# Nanobody substitutions against a helix-turn-helix protein

The surface covered by the nanobody was a mostly helical patch on a helix-turn-helix domain protein from Planctomycetia. Leucines and valines lay among charged side chains, beside a short glycine-isoleucine loop. All structures and binding effects described here were computed, and are presumably fair estimates rather than measurements.

Target: MAEAISVPLQHGTIDCISRTEAAKRLGISVRTLDRRTVPHGPIRPIRFGRRVLFPIAELDRYVVGELAASTDGGKR

Starting nanobody, numbered sequentially along the chain: QVQLQESGGGLVQAGGSLRVSCAASGRTSRIWVFAWFRQAPGKEREFLAAMSRTGVTAYGDSVRGRFTISRDYAKNSVDLQLDGLRPEDTAVYYCAAAKTAGFGLNGENYYYWGQGTQVTVSS

Structure prediction before any mutation:
């Protein structure tokens, strides 16, 4: 079961999940997620204390962008 | 377990506009992405637009600036506004939905599909 962490922002909160949970949501390995994460890729995590977390909205942005580029089942 | 039904297709003159709608029913709470595609006879299916559950959008290159995806909460539908229509836009327009992303080790994208709505643009 995924645990979301509400991270405070200046205006409201943002729901984030761990690196492991982000990989599970995307259906990829953690190594593949790392290759797709800044500075090596487009996914932009945040730091909250000592933790690196992935906003769910950022994962959505990545998925929608990948689907737009697809030629099969939503990819080209 | 999710049913998608398109509506709003029809015949329109070149330069005109049309709005197609996708009504979703069933267990929709797990849908991550709604998308619109089209397919003309003899051509490959073409991605048009997508919207995530949180409202993030993306568009295919050929329709950027002309088509707009939006959510109609009163109708519980995902709509595609088609502006500046050309005869080349003639196709069957399909709504699709994915429950989970499968971009890696699972290797699968899960899509539910509607039956399509015909859009015909006359010159």
């Amino acid at each position: 079961m995924a645990e979301a962490i509400s991270v405070p922002l200046q205006h409201g909160t943002i729901d984030c999940i761990s690196r492991t949970e982000a990989a599970k949501r995307l259906g990829i390995s953690v190594r593949t997620l790392d290759r797709r994460t800044v500075p090596h890729g487009p996914i932009r995590p945040i730091r909250f204390g000592r933790r690196v977390l992935f906003p769910i909205a950022e994962l959505d942005r990545y998925v929608v962008g990948e689907l737009a580029a697809s030629t099969d089942g939503g990819k080209r | 377990q999710v049913q998608l039904q398109e509506s709003g297709g029809g015949l329109v003159q070149a330069g005109g506009s049309l709005r197609v709608s996708c009504a979703a029913s069933g267990r929709t709470s797990r849908i991550w992405v709604f998308a619109w595609f089209r397919q003309a006879p003899g051509k490959e299916r073409e991605f048009l637009a997508a919207m995530s559950r949180t409202g993030v959008t993306a568009y295919g290159d050929s329709v950027r600036g002309r088509f707009t995806i939006s959510r109609d909460y009163a109708k519980n539908s995902v709509d595609l506004q088609l502006d500046g229509l050309r005869p080349e836009d003639t196709a069957v327009y399909y709504c699709a939905a994915a429950k989970t992303a499968g971009f890696g080790l699972n290797g699968e994208n899960y899509y539910y599909w509607g039956q399509g709505t015909q859009v015909t643009v006359s010159s």

## Across the three binding loops

The first design put arginine in place of the binder's Ser52 and lysine in place of Thr54, and was predicted to bind more weakly than the starting nanobody. Neither molecule was placed reliably on the target, so contacts could not explain the result.

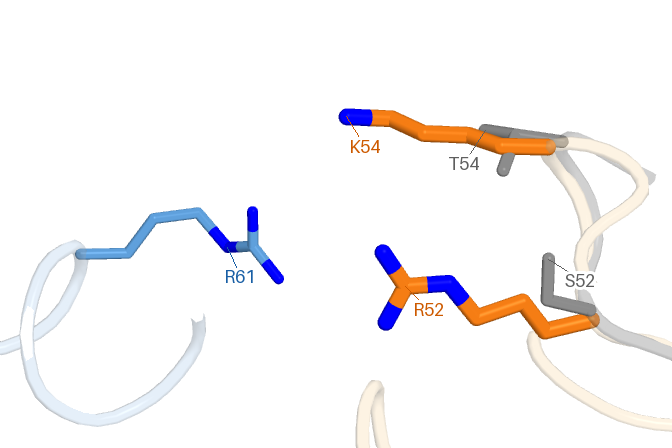
Arg52 and Lys54 near target Arg61, with old side chains gray, new ones orange and target residues blue. Throughout, dashed lines are the polar contacts of just the one model drawn; a bond that most other predictions lack is treated as absent in the text.

Adding arginine in place of Trp32, tryptophan in place of Val33 and histidine in place of Phe103 was expected to weaken binding. CDR1 and CDR3 each traded a hydrophobic ring for a polar group, though their partners were unresolved.

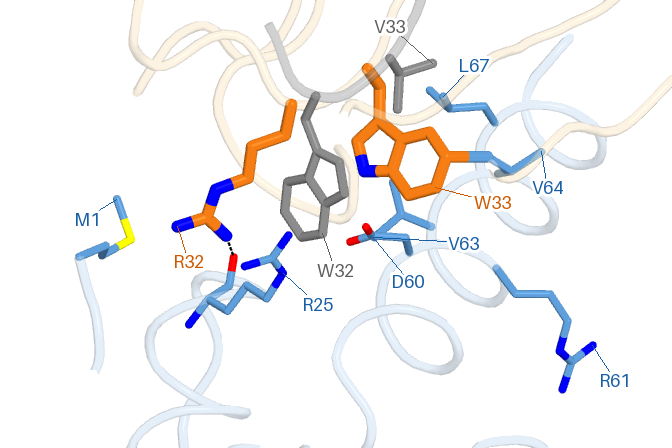
Arg32 and Trp33 with target Arg25, Asp60 and Val64.

With lysine in place of Ser52, leucine in place of Asn106 and tryptophan in place of Tyr111, the nanobody was predicted to bind worse. Its orientation remained too uncertain to suggest why.

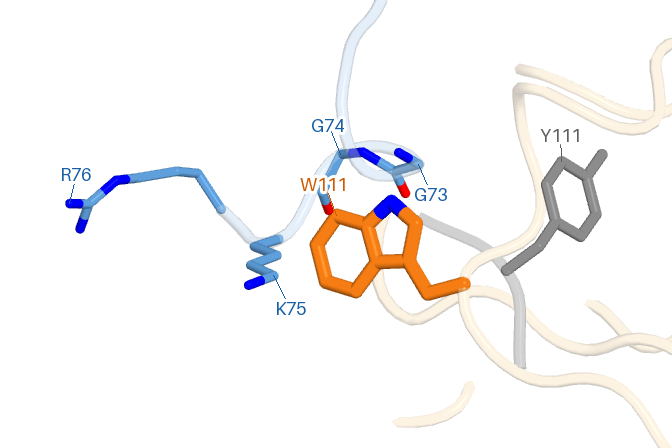
Trp111 beside target Gly73 through Arg76.

A design with proline in place of Ser52, tyrosine in place of Val56 and tryptophan in place of Leu105 was modelled as the weaker binder. Proline may have constrained CDR2, but no dependable structure supported this.

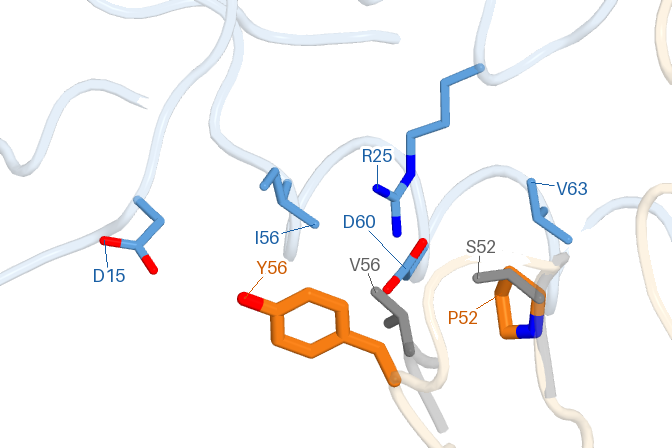
Pro52 and Tyr56 with target Ile56 and Asp60.

Introducing leucine in place of Asn106 and phenylalanine in place of Tyr111 left predicted binding about the same. The more hydrophobic CDR3 still found no definite site.

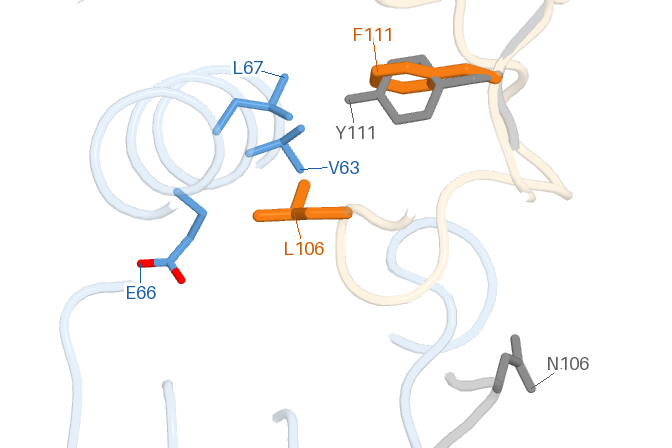
Leu106 and Phe111 with target Val63, Glu66 and Leu67.

Given phenylalanine in place of Val56 and leucine in place of Tyr111, the nanobody was expected to bind about equally well. Adding a ring to CDR2 and removing one from CDR3 left the interface undefined.

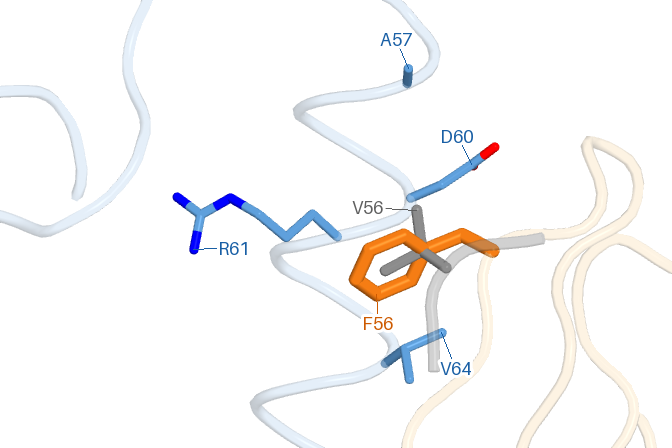
Phe56 with target Asp60, Arg61 and Val64.

The design carrying proline in place of Thr57 and phenylalanine in place of Tyr111 was computed to be the weaker binder. Both positions lost a hydroxyl, with no trustworthy contacts to interpret. The starting nanobody remained the current lead.

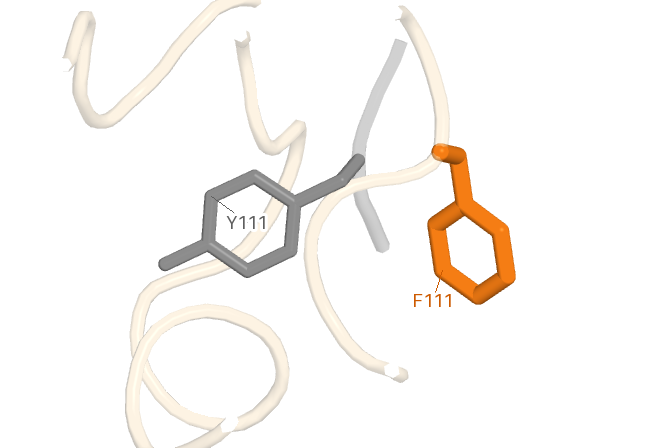
The substitution to Phe111, with no target residue close enough to draw.

Placing glycine in place of Ala101 and phenylalanine in place of Asn109 was predicted to tighten binding. A credible complex now emerged: Gly101 formed a backbone-to-backbone hydrogen bond with target Arg25, and Phe109 rested against target Leu67. Glycine's flexibility may have let the backbones meet, while a ring plausibly suited leucine better than an amide did. Neither substitution was tested alone, and both were carried forward in the current lead.

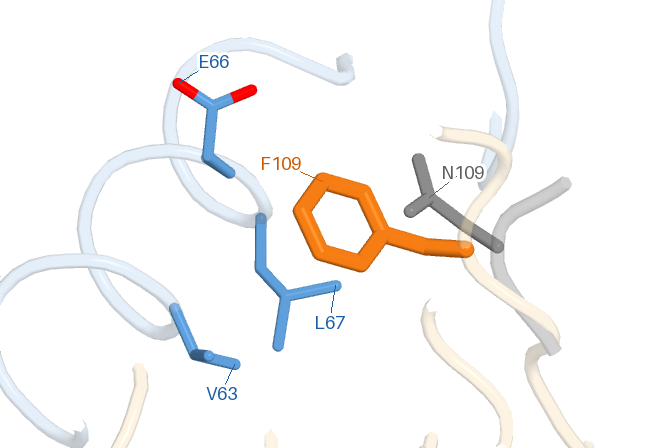
Phe109 with target Val63, Glu66 and Leu67.

## Along the target helix from Asp60 to Leu67

With arginine in place of Gly101, arginine in place of Asn106 and serine in place of Phe109, the binder was expected to bind worse than the current lead. Neither arginine held a steady contact, the bond to target Arg25 disappeared, and Ser109 only grazed target Leu67. The nanobody shifted, bringing its Tyr110 onto that leucine but taking its Trp32 off target Leu26 and Val63.

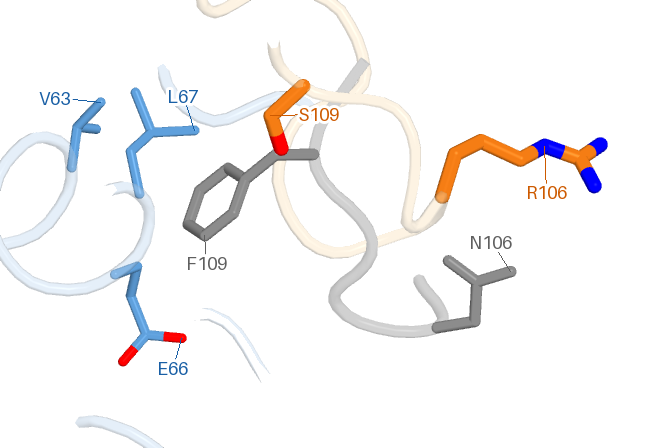
Ser109 and Arg106 with target Val63, Glu66 and Leu67.

A design built with glutamate in place of Trp32, histidine in place of Leu105 and tyrosine in place of Phe109 was predicted to be the weaker binder. Trp32 had lain against target Arg25, Leu26 and Val63 and hydrogen-bonded to target Asp60, while Leu105 met target Ile28. The new design had no reliable placement, perhaps because more polar groups suited these largely nonpolar contacts poorly.

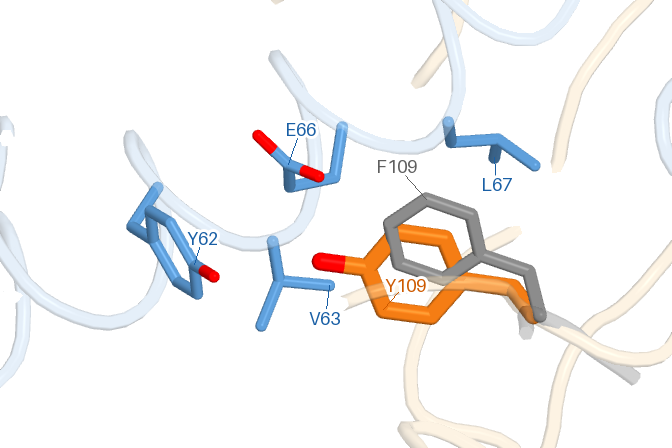
Tyr109 with target Tyr62, Val63, Glu66 and Leu67.

Adding leucine in place of Ala50, alanine in place of Ser52 and isoleucine in place of Leu105 was expected to weaken binding greatly. Alanine lacked the hydroxyl suited to Ser52's hydrogen bond with target Asp60, and leucine may have crowded target Val64, which Ala50 had just reached. The complex became too uncertain to separate these possibilities.

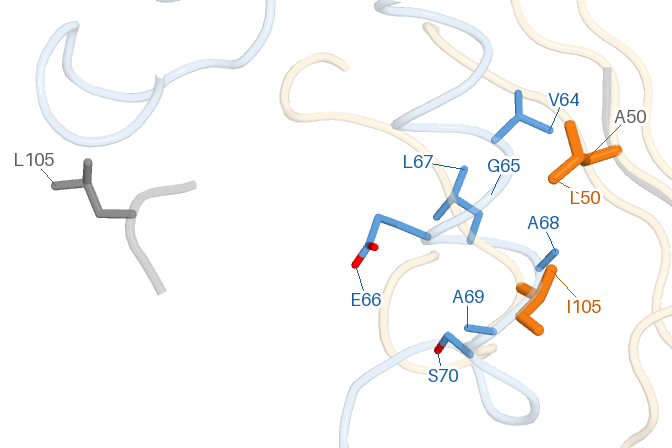
Ile105 and Leu50 overlaid on the earlier complex, with target Val64 through Ser70.

With serine in place of Val56, tyrosine in place of Phe109 and leucine in place of Tyr111, the nanobody was predicted to bind far worse. Val56 had contacted target Asp60 and Arg61, and Tyr111 target Leu67 and Gly73. Smaller side chains may have loosened both patches, and no clear binding mode remained.

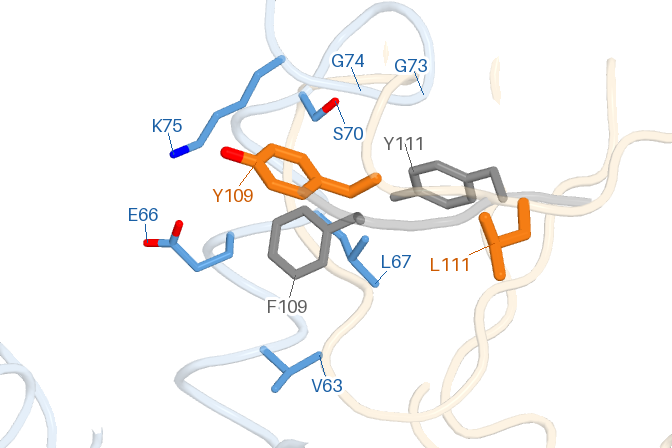
Tyr109 and Leu111 overlaid on the earlier complex, with target Leu67 and Gly73.

The design with serine in place of Thr57, tryptophan in place of Phe109 and glutamate in place of Tyr111 was modelled as the weaker binder. Position 57 still skimmed target Val64, Trp109 reached target Val63 as well as Leu67, and binder Tyr110 joined it on that leucine. However, Glu111 found no steady partner and binder Leu105 left target Ile28, losses that may have outweighed the gains.

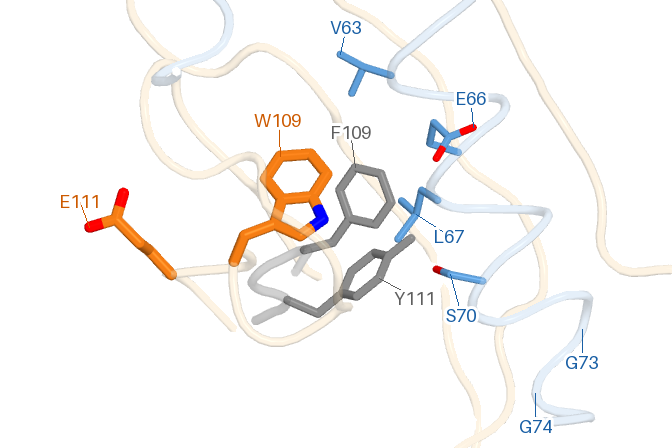
Trp109 and Glu111 with target Val63, Leu67 and Gly73.

## Around target Arg25 and the interface rim

Introducing leucine in place of Ser52, leucine in place of Gly101 and aspartate in place of Glu108 was predicted to make binding much weaker. Ser52 and Gly101 had hydrogen-bonded to target Asp60 and Arg25 respectively, whereas Glu108 had only brushed target Lys75. Bulky leucines may have obstructed both bonds, although the new arrangement was unresolved.

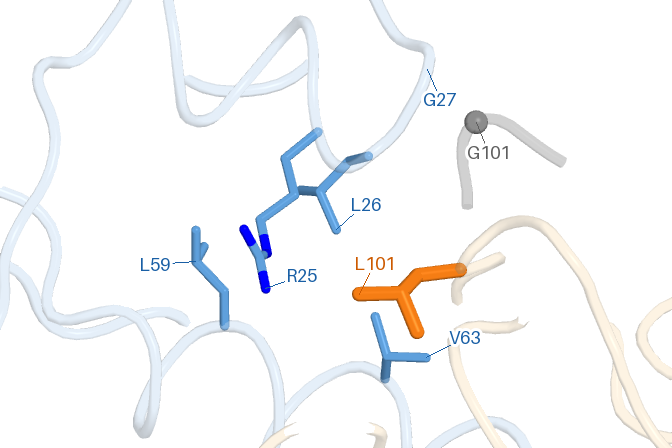
Leu101 overlaid on the earlier complex, with target Arg25, Leu26 and Gly27.

Given serine in place of Gly104 and leucine in place of Tyr111, the nanobody was expected to bind far worse. Gly104 had lightly touched target Leu26, Gly27, Ile28 and Arg36, and even a small side chain may have disturbed the loop there. The ring against target Leu67 was also removed, and the design had no dependable orientation.

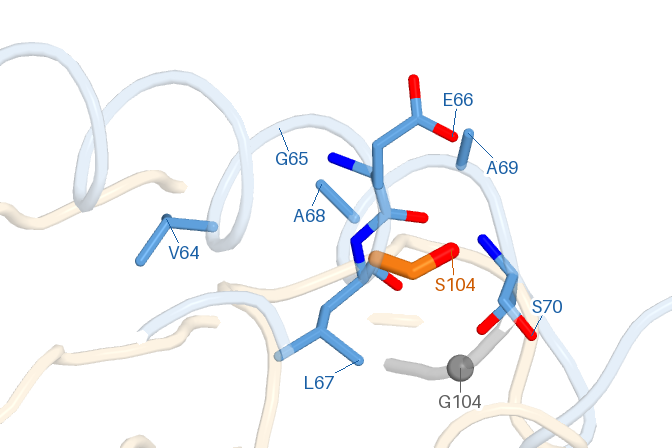
Ser104 overlaid on the earlier complex, with target Val64 through Ser70.

A design with glycine in place of Thr54, serine in place of Gly102 and aspartate in place of Tyr110 was predicted to be the much stronger binder. Gly54 gave up a hydrogen bond to target Asp60, and positions 102 and 110 had no steady contact before or after, so local contacts did not explain the result. Elsewhere, binder Trp32 gained packing with target Leu59, Phe103 settled against target Leu26, and Gly104 formed a backbone hydrogen bond with that same leucine. The substitutions may have reshaped the loops, and all three entered the current lead.

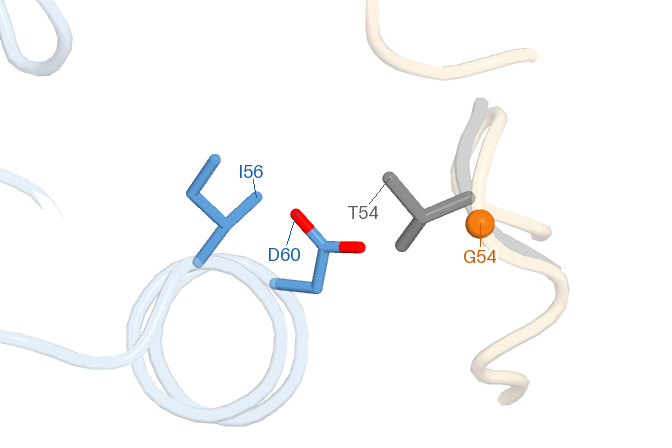
Gly54 with target Ile56 and Asp60.

Adding proline in place of Thr100 and leucine in place of Tyr111 to this lead was expected to weaken binding. Pro100 kept little of threonine's packing against target Arg25, and the backbone bond to target Leu26 moved from binder Gly104 to Phe103, suggesting a distorted CDR3. New contacts from binder Leu111, Arg45 and Phe109 to target Gly73, Asp72 and Glu66, respectively, apparently did not compensate.

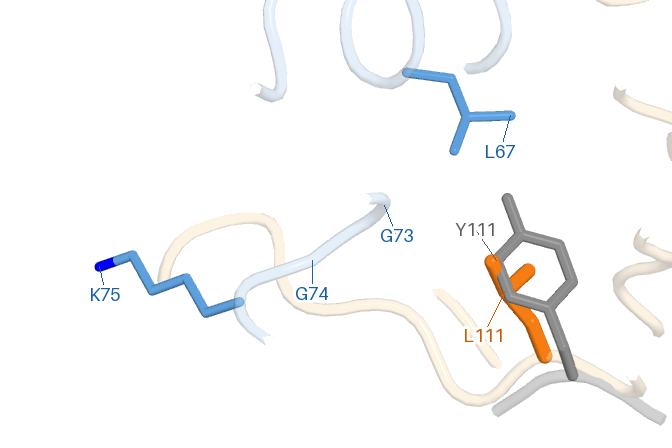
Leu111 with target Leu67 and Gly73 through Lys75.

With proline in place of Thr100, serine in place of Gly104 and alanine in place of Leu105, the nanobody was predicted to bind far worse. Pro100 again scarcely reached target Arg25, and Ser104 lost the backbone bond to target Leu26. Ala105 kept a backbone hydrogen bond to target Arg36 but lacked leucine's packing against target Thr32. Together, these losses probably loosened CDR3.

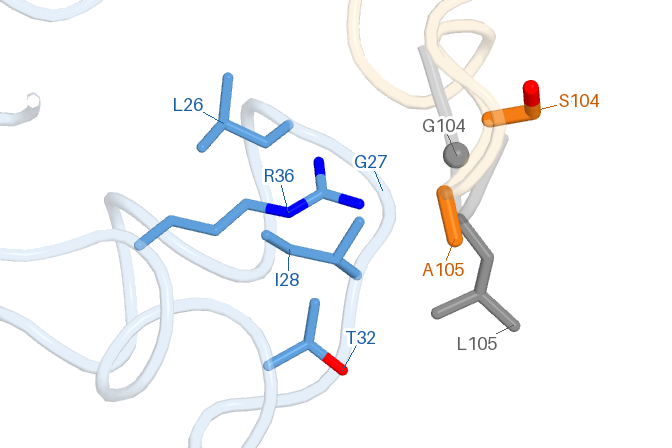
Ala105 and Ser104 with target Leu26, Thr32 and Arg36.

## The whole interface

The best design carried Gly54, Gly101, Ser102, Phe109 and Asp110. It was predicted to bind far better than the starting nanobody, with moderate confidence in its interface.

Final sequence: QVQLQESGGGLVQAGGSLRVSCAASGRTSRIWVFAWFRQAPGKEREFLAAMSRGGVTAYGDSVRGRFTISRDYAKNSVDLQLDGLRPEDTAVYYCAAAKTGSFGLNGEFDYYWGQGTQVTVSS

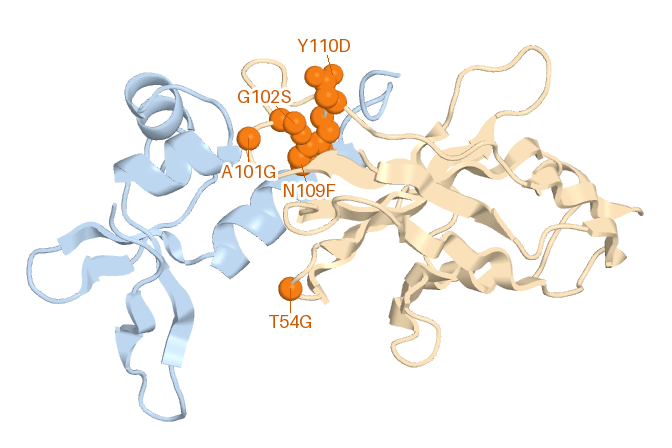
The final complex, with the target pale blue, the binder pale orange and substituted side chains as orange spheres.

The predictions favored aromatic side chains over the target's hydrophobic patch: binder Trp32 on Leu26, Leu59 and Val63, Phe103 on Leu26 and Val63, and Phe109 on Val63 and Leu67. Framework Phe47 covered target Leu67 and Ala68, while the binder's small, nonpolar Val33, Ala50 and Ala58 surrounded target Val64. Target Asp60 took hydrogen bonds from binder Trp32 and Ser52, with Val56 packed alongside.

In CDR3, the predictions favored glycines at 101 and 104 for backbone pairing with target Arg25 and Leu26, flanked by Thr100 against target Arg25 and Leu105 against target Thr32. They disfavored designs that replaced Ser52, put a charge at 32 or proline at 100, enlarged either glycine, or exchanged Leu105 or Phe109. Because substitutions always came in groups, each single-position preference remained an inference.